# Shaping a nanobody interface against Prophage PssSM-03

A tryptophan on one helix of the target offers its broad indole ring to an approaching nanobody. Nearby, the target's N-terminal stretch presents leucine and phenylalanine side chains among aspartates and threonines. The target is Prophage PssSM-03, from Gammaproteobacteria, and the sequence shown may be a single domain of it.

Target sequence: MSTVFDMDLFLTGVLTGSHTTRQRHLRQAKAIQTAIAERWQRDNPWTWQRKHLSWFLNHHLNQHTQSTRYYYLLTMQLLTRRLGKSWQFNL

Starting nanobody (VHH): QLQLVESGGGLVQAGGSMRLSCAASRNTSSFVYGWHRQAPGKQRELVAKIEDGKPSYADSVKGRFTISRDNTKNTVYLQMNSLKVEDTAVYYCAAFNFLERRQYWGQGTQVTVSS

The predicted pose of the binder on its target:
Amino acid sequence: MSTVFDMDLFLTGVLTGSHTTRQRHLRQAKAIQTAIAERWQRDNPWTWQRKHLSWFLNHHLNQHTQSTRYYYLLTMQLLTRRLGKSWQFNL
Amino acid sequence: QLQLVESGGGLVQAGGSMRLSCAASRNTSSFVYGWHRQAPGKQRELVAKIEDGKPSYADSVKGRFTISRDNTKNTVYLQMNSLKVEDTAVYYCAAFNFLERRQYWGQGTQVTVSS
Repeated sequence: MSTVFDMDLFLTGVLTGSHTTRQRHLRQAKAIQTAIAERWQRDNPWTWQRKHLSWFLNHHLNQHTQSTRYYYLLTMQLLTRRLGKSWQFNL
Repeated sequence: QLQLVESGGGLVQAGGSMRLSCAASRNTSSFVYGWHRQAPGKQRELVAKIEDGKPSYADSVKGRFTISRDNTKNTVYLQMNSLKVEDTAVYYCAAFNFLERRQYWGQGTQVTVSS
């Protein structure tokens, strides 16, 4: 049985805000995971590097609005905090 | 290593109740546990999670399912009440500890709810 690394469990304790806000973060985290797994076959966030998240924000989302990219940046900040990294990203 | 063994699944009529167990092969008191399910042709979904005694539930099961933990037996339970046909799935226990950076999964137990 092949199991995709579970983002619900991974983000336990870092999601804050309203129920709707937490659901948005989770949905976006799963979208990031899917894109990185499709591109580099890495579904486990502990195997990610800064370049994978930077690619997602700047290349995968390049046709999206600044507002959409900003909300994904917020989710990426939660991911980076969970990973124990100090990565910074620019819009 | 950590082994997780689910038990308690089977056939039940709609409206009925069932309790699933997930026994861990070692002490997991610091782990986060989740119960996930996968229905035929659908993606696996988290239905209940427990961290440090604090449970949370998917909207589709709130009020019907209860996750609980007995650390003395290294066992996590899922009490399922008011079962519906759409609850039919293979149910998987998952455990996760941030220091180990790994997720552990059981083999799954089939729950079939008949109308």

All structures and binding outcomes here are computed predictions, and none is measured. Residues are numbered sequentially along each chain, without an antibody numbering scheme. Every mutation is in the binder and is made on the running best, initially the starting nanobody.

1. R101W replaces a CDR3 arginine that lies against target W46. With this mutation, predicted affinity for the target falls sharply. The mutant has no reliable pose, so its contacts cannot explain the loss, but an aromatic partner on the target evidently does not guarantee a place for a second ring.

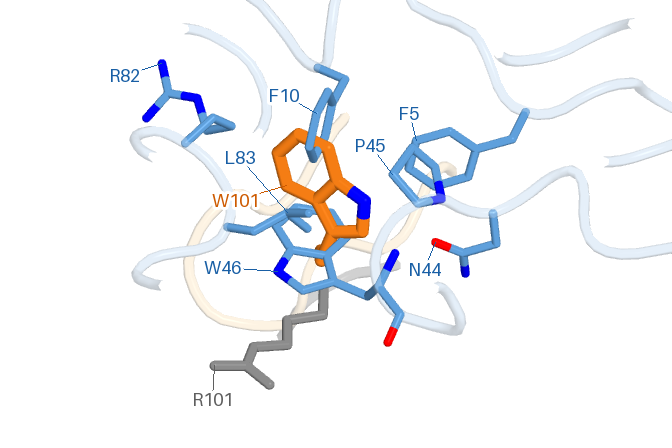
R101W laid onto the earlier design's pose near target F10, W46 and R82, with the old side chain gray, the new one orange and target residues blue. In every panel, a dashed line is a polar contact in that particular model; only those that persist from model to model count as bonds in the text.

2. V32N changes a CDR1 valine that touches target T12. Benchmarked against the running best, the mutant ranks far lower for predicted binding. No dependable binding geometry emerges. Asparagine is close to valine in size, which suggests that the difficulty lies in burying a polar amide.

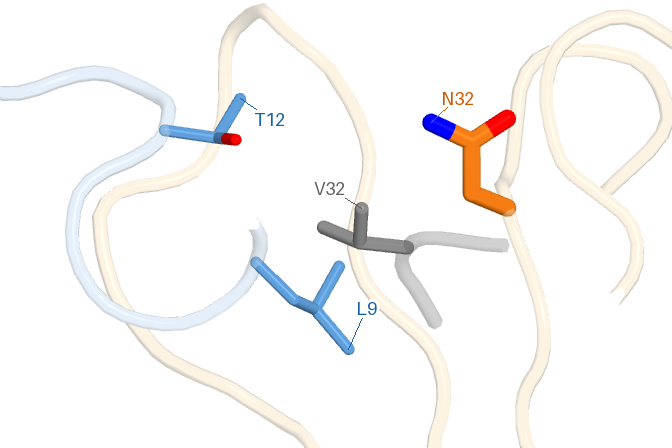
V32N beside target L9 and T12.

3. K49N/E51T alters two CDR2 residues: the lysine rests on target L9 and T12 and hydrogen-bonds to T12, which the glutamate also touches. With both mutations in place, the binder is predicted to underperform the running best. Its placement on the target is uncertain. The shorter side chains may fail to reach their partners, though neither mutation can be blamed individually.

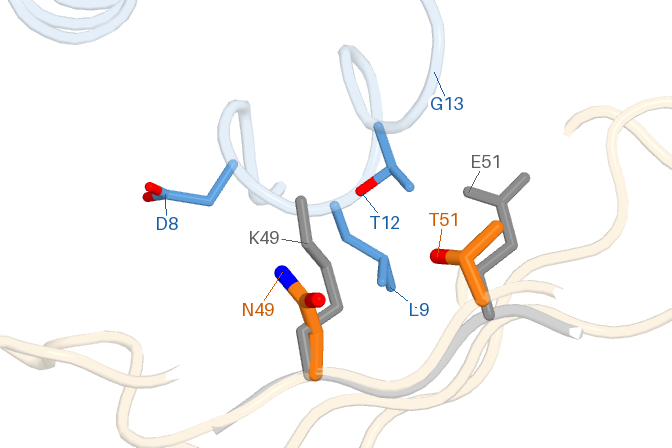
K49N/E51T with target D8, L9, T12 and G13.

4. F96L exchanges a CDR3 ring, seated against target L9 and F10, for a branched aliphatic side chain. In terms of predicted binding, the mutant is superior to the running best, and F96L is carried forward. The leucine keeps both partners and also reaches target W46. Binder F98 gains contact with target F10, while framework H36 loses target L9. The smaller side chain probably lets the loop settle more closely into this hydrophobic patch.

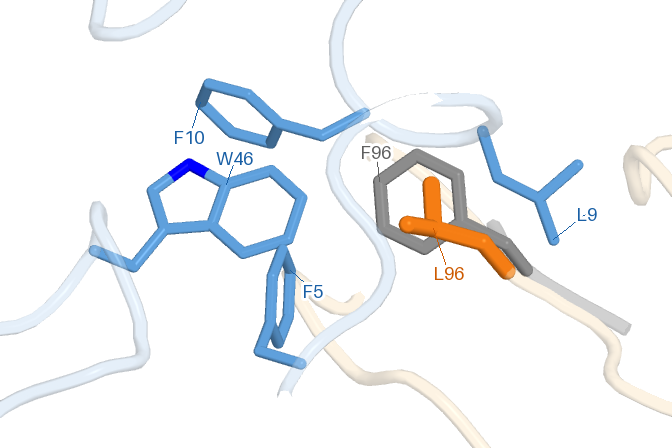
F96L among target F5, L9, F10 and W46.

5. F98W enlarges a CDR3 ring that contacts target F10, W46 and R82. Affinity is expected to decrease with this change. The tryptophan meets the same partners, while elsewhere binder V32 gains target L9 and binder K49 shifts its packing from target L9 to T12. The contacts give no clear cause, although the added bulk may nudge the binder out of position.

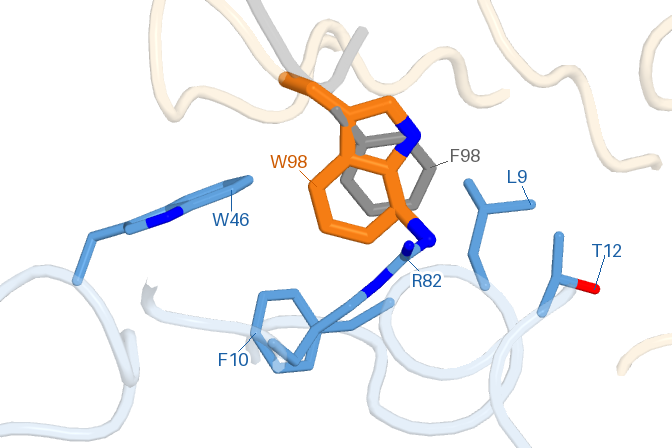
F98W near target F10, W46 and R82.

6. E51L removes the charge from the CDR2 residue lying against target T12. Set against the running best, the mutant ranks higher for computed binding, so E51L joins F96L. The leucine still touches target T12. Binder K49 gains packing against that threonine and a hydrogen bond to the backbone of target D8, and binder V32 reaches target L9. A nonpolar neighbor plausibly suits the threonine's methyl group, and losing the carboxylate may free the lysine to engage the target.

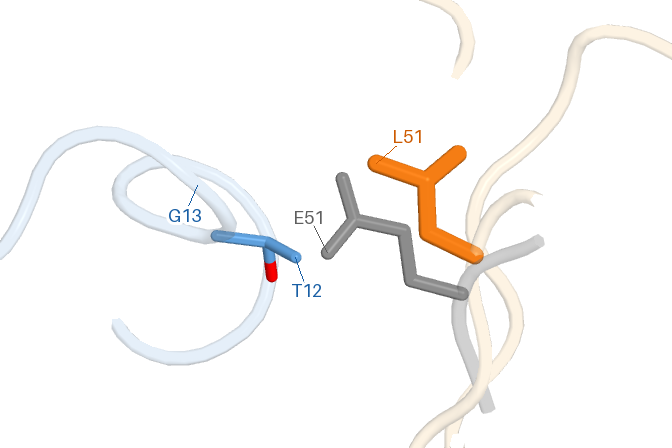
E51L beside target T12 and G13.

7. F98I/R101Q changes the CDR3 phenylalanine that meets target F10, W46 and R82, along with the arginine on target W46. Carrying this pair, the modelled binder falls short of the running best. The glutamine stays on target W46, but the isoleucine retains only target R82. Binder H36 gains packing against target D6, and binder K49 a salt bridge to target D8. These gains may be outweighed by the lost aromatic packing, the lost positive charge, or both.

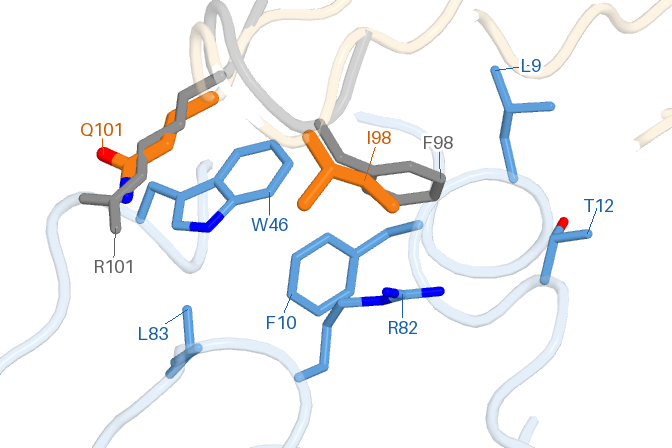
F98I/R101Q with target F10, W46, R82 and L83.

8. R101I/R102V replaces adjacent CDR3 arginines, the first resting on target W46 and the second only grazing it. For binding the target, the prediction makes this mutant far inferior to the running best. It cannot be placed with confidence. Two β-branched residues remove two charges and may reshape the loop, but their effects cannot be separated.

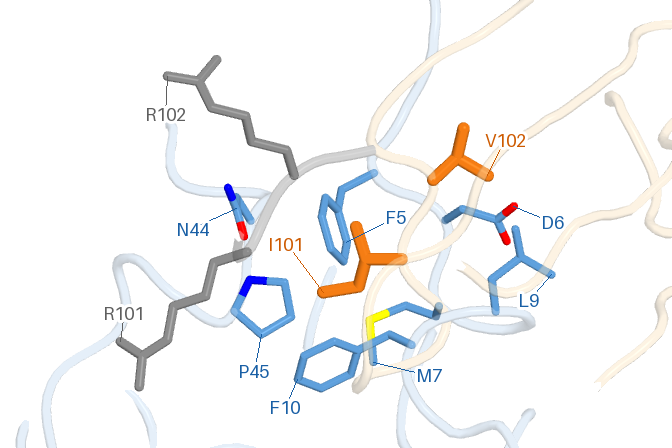
R101I/R102V laid onto the earlier design's pose near target F5, D6, F10 and N44.

9. Q103L alters a CDR3 glutamine that touches target F5 and hydrogen-bonds to the backbone of target D6. After this mutation, predicted affinity stays about the same, and the running best keeps its glutamine. The leucine gives up the hydrogen bond but lies against both target residues, so the added packing may roughly repay the loss.

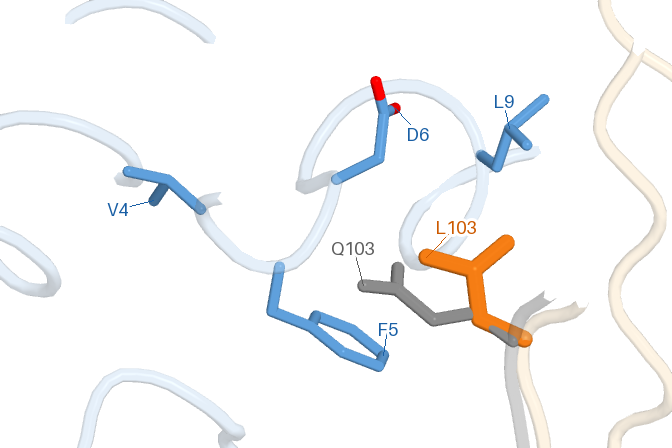
Q103L with target V4, F5, D6 and L9.

10. V32Q/L96I changes the CDR1 valine on target L9 and T12 and the CDR3 leucine that now contacts target F5, L9, F10 and W46. Compared with the running best, the mutant ranks lower for predicted binding. The glutamine only brushes target L9, and the isoleucine loses target F5. Binder K49 also loses its packing on target L9 and its hydrogen bonds to target D8 and T12. A polar residue at position 32 is a reasonable suspect, given V32N, but the altered branching at 96 may contribute.

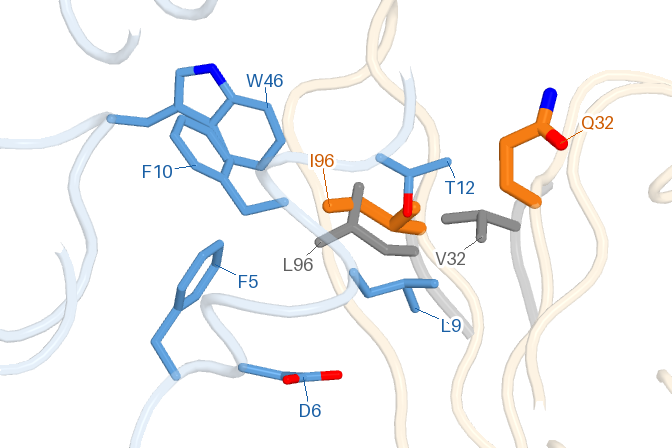
V32Q/L96I among target F5, L9, F10, T12 and W46.

11. K49D/F98Y reverses the charge of the CDR2 lysine that engages target D8, L9 and T12, and adds a hydroxyl to the CDR3 ring on target F10, W46 and R82. With these mutations in place, the binder is predicted to trail the running best by a wide margin. The tyrosine keeps the ring's partners and adds hydrogen bonds to the backbone of target L9 and T12, whereas the aspartate scarcely reaches those two residues. Losing the lysine's contacts seems the likelier cause, although the tyrosine's own effect is not isolated.

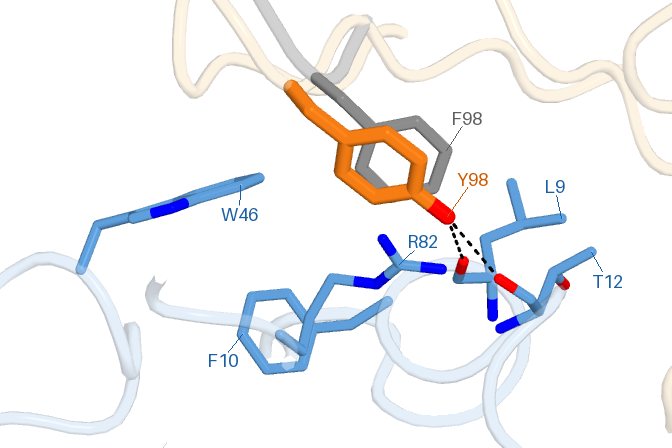
F98Y with target L9, F10, T12, W46 and R82.

12. F98L removes the aromatic ring that contacts target F10, W46 and R82. In terms of modelled binding, the mutant is on par with the running best, which retains F98. The leucine loses target F10 but holds W46 and R82. This suggests that a medium-sized hydrophobic side chain suffices here, aromatic or not.

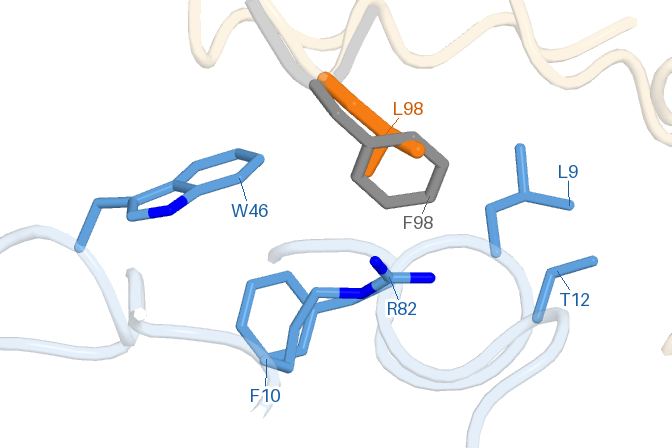
F98L near target F10, W46 and R82.

13. F98D/R101A puts an acid in place of that same ring and trims the arginine on target W46 to a methyl group. With this pair, affinity is predicted to decrease. The aspartate forms a salt bridge with target R82 but abandons F10 and W46. The alanine still touches target W46 and makes a backbone hydrogen bond to target N44. Among other shifts, binder K49 gains a salt bridge to target D8 and framework D59 loses its hydrogen bond to target H19. The new ion pairs apparently cannot replace what the two larger side chains supply.

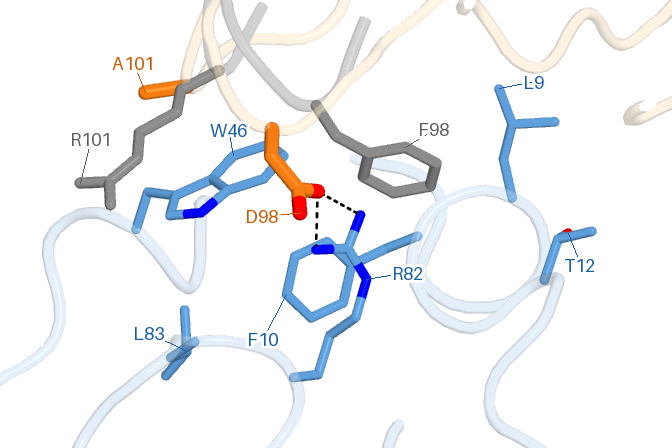
F98D/R101A with target F10, W46, R82 and L83.

14. R101L substitutes an aliphatic side chain for the CDR3 arginine against target W46. Benchmarked against the running best, the mutant ranks far lower for computed binding. There is no trustworthy pose to inspect. Taken with R101W, the result suggests that hydrophobic bulk is a poor substitute for a flexible chain whose charged tip can remain in water.

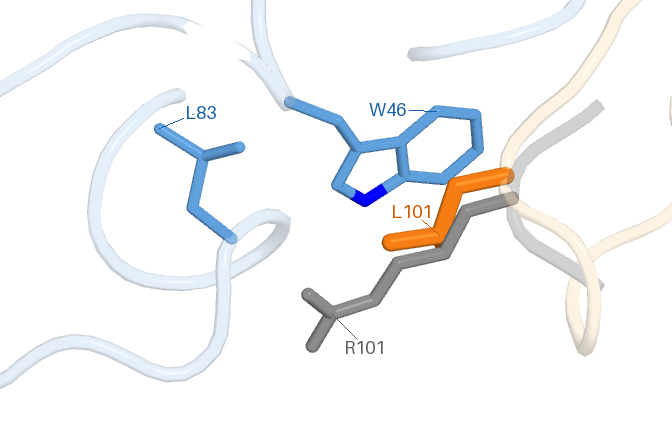
R101L laid onto the earlier design's pose beside target W46 and L83.

15. Y33M/N97S changes two residues at the margin of the interface, a CDR1 tyrosine that grazes target L9 and a CDR3 asparagine that grazes target W46. With both in place, the binder is predicted to outbind the running best, and both are carried forward. The methionine makes no consistent target contact, and the serine remains marginal. Elsewhere, binder H36 gains packing against target D6 and L9, binder K49 gains a salt bridge to target D8, and binder F98 loses target F10. The benefit is probably indirect, perhaps through the seating of the loops, and cannot be assigned to either mutation alone.

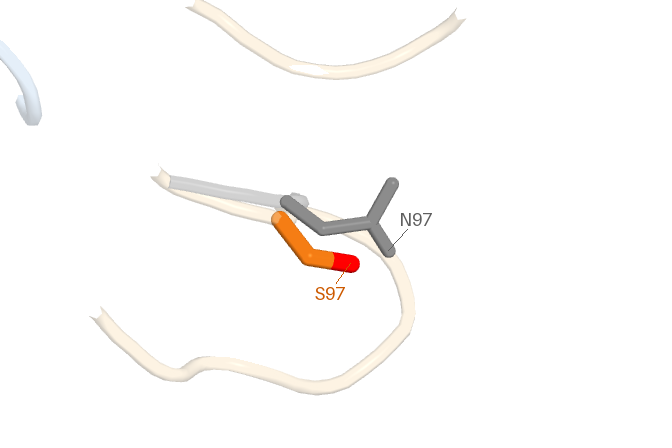
N97S, with no target residue close enough to be drawn.

16. R101K keeps the positive charge of the CDR3 residue on target W46. Predicted affinity holds about level, and the running best keeps its arginine. The lysine also lies against target W46 and adds a backbone hydrogen bond to target N44. Length, flexibility and charge, which the two residues share, appear to matter more than the guanidinium group itself.

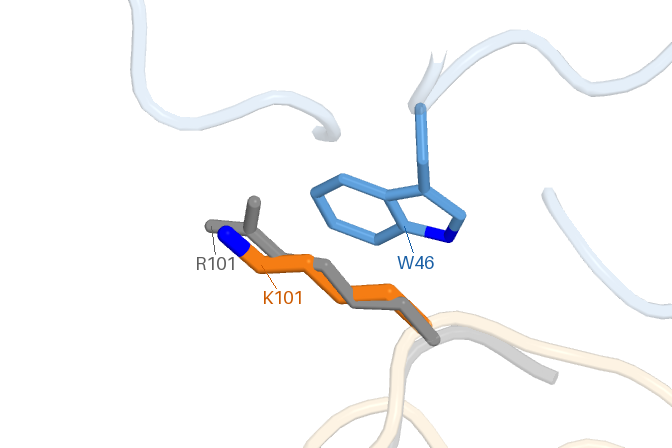
R101K beside target W46.

17. K49D, now alone, replaces a lysine that forms a salt bridge with target D8, hydrogen-bonds to its backbone and to target T12, and rests on target L9 and T12. Against the running best, the mutant ranks lower for predicted binding and is not kept. The aspartate retains only the contacts with target T12. Framework R44 loses its hydrogen bond to the backbone of target V4, while binder R101 gains a backbone hydrogen bond to target N44. The short acid probably cannot span the site and may be repelled by target D8.

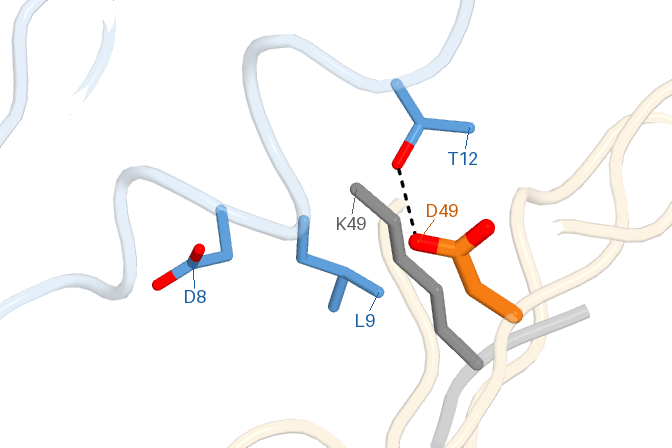
K49D with target D8, L9 and T12.

The best design overall is mutant 15, which carries Y33M/E51L/F96L/N97S. It ranks far above the start for predicted binding, and its interface is modelled with confidence.

Final sequence: QLQLVESGGGLVQAGGSMRLSCAASRNTSSFVMGWHRQAPGKQRELVAKILDGKPSYADSVKGRFTISRDNTKNTVYLQMNSLKVEDTAVYYCAALSFLERRQYWGQGTQVTVSS

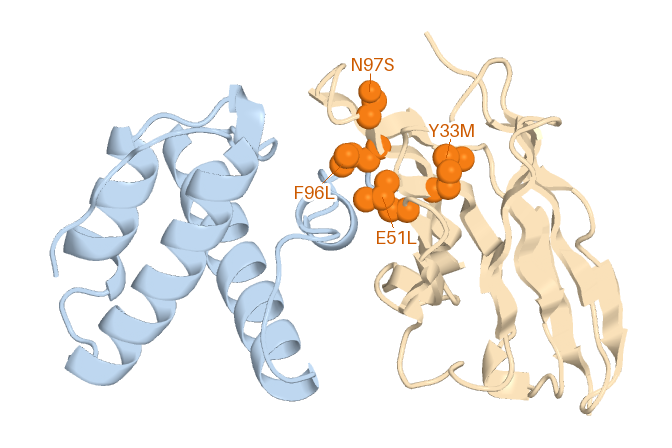
The final complex, with the target pale blue, the binder pale orange and the side chains that differ from the start shown as orange spheres.

The predictions favor a binder that covers target L9, F10 and W46 with moderately sized hydrophobic side chains. In CDR3, leucine is preferred to phenylalanine at 96, and either serves at 98, against target W46 and R82. Position 101 calls for a long, positively charged residue, arginine or lysine, while 103 accepts glutamine or leucine. Around target D8, L9 and T12, the favored binder residues are valine at 32, lysine at 49 and leucine at 51. Binder M33 and S97 are favored as a pair despite making little contact. Framework H36, R44, L46, D59 and W105 complete the modelled interface, though their preferences are untested.

The predictions argue most strongly against bulky hydrophobic residues at binder position 101 and asparagine at 32. They also disfavor aspartate at 49 and tryptophan at 98. An added hydrogen bond or salt bridge is no assurance of better predicted binding when the same mutant gives up existing packing.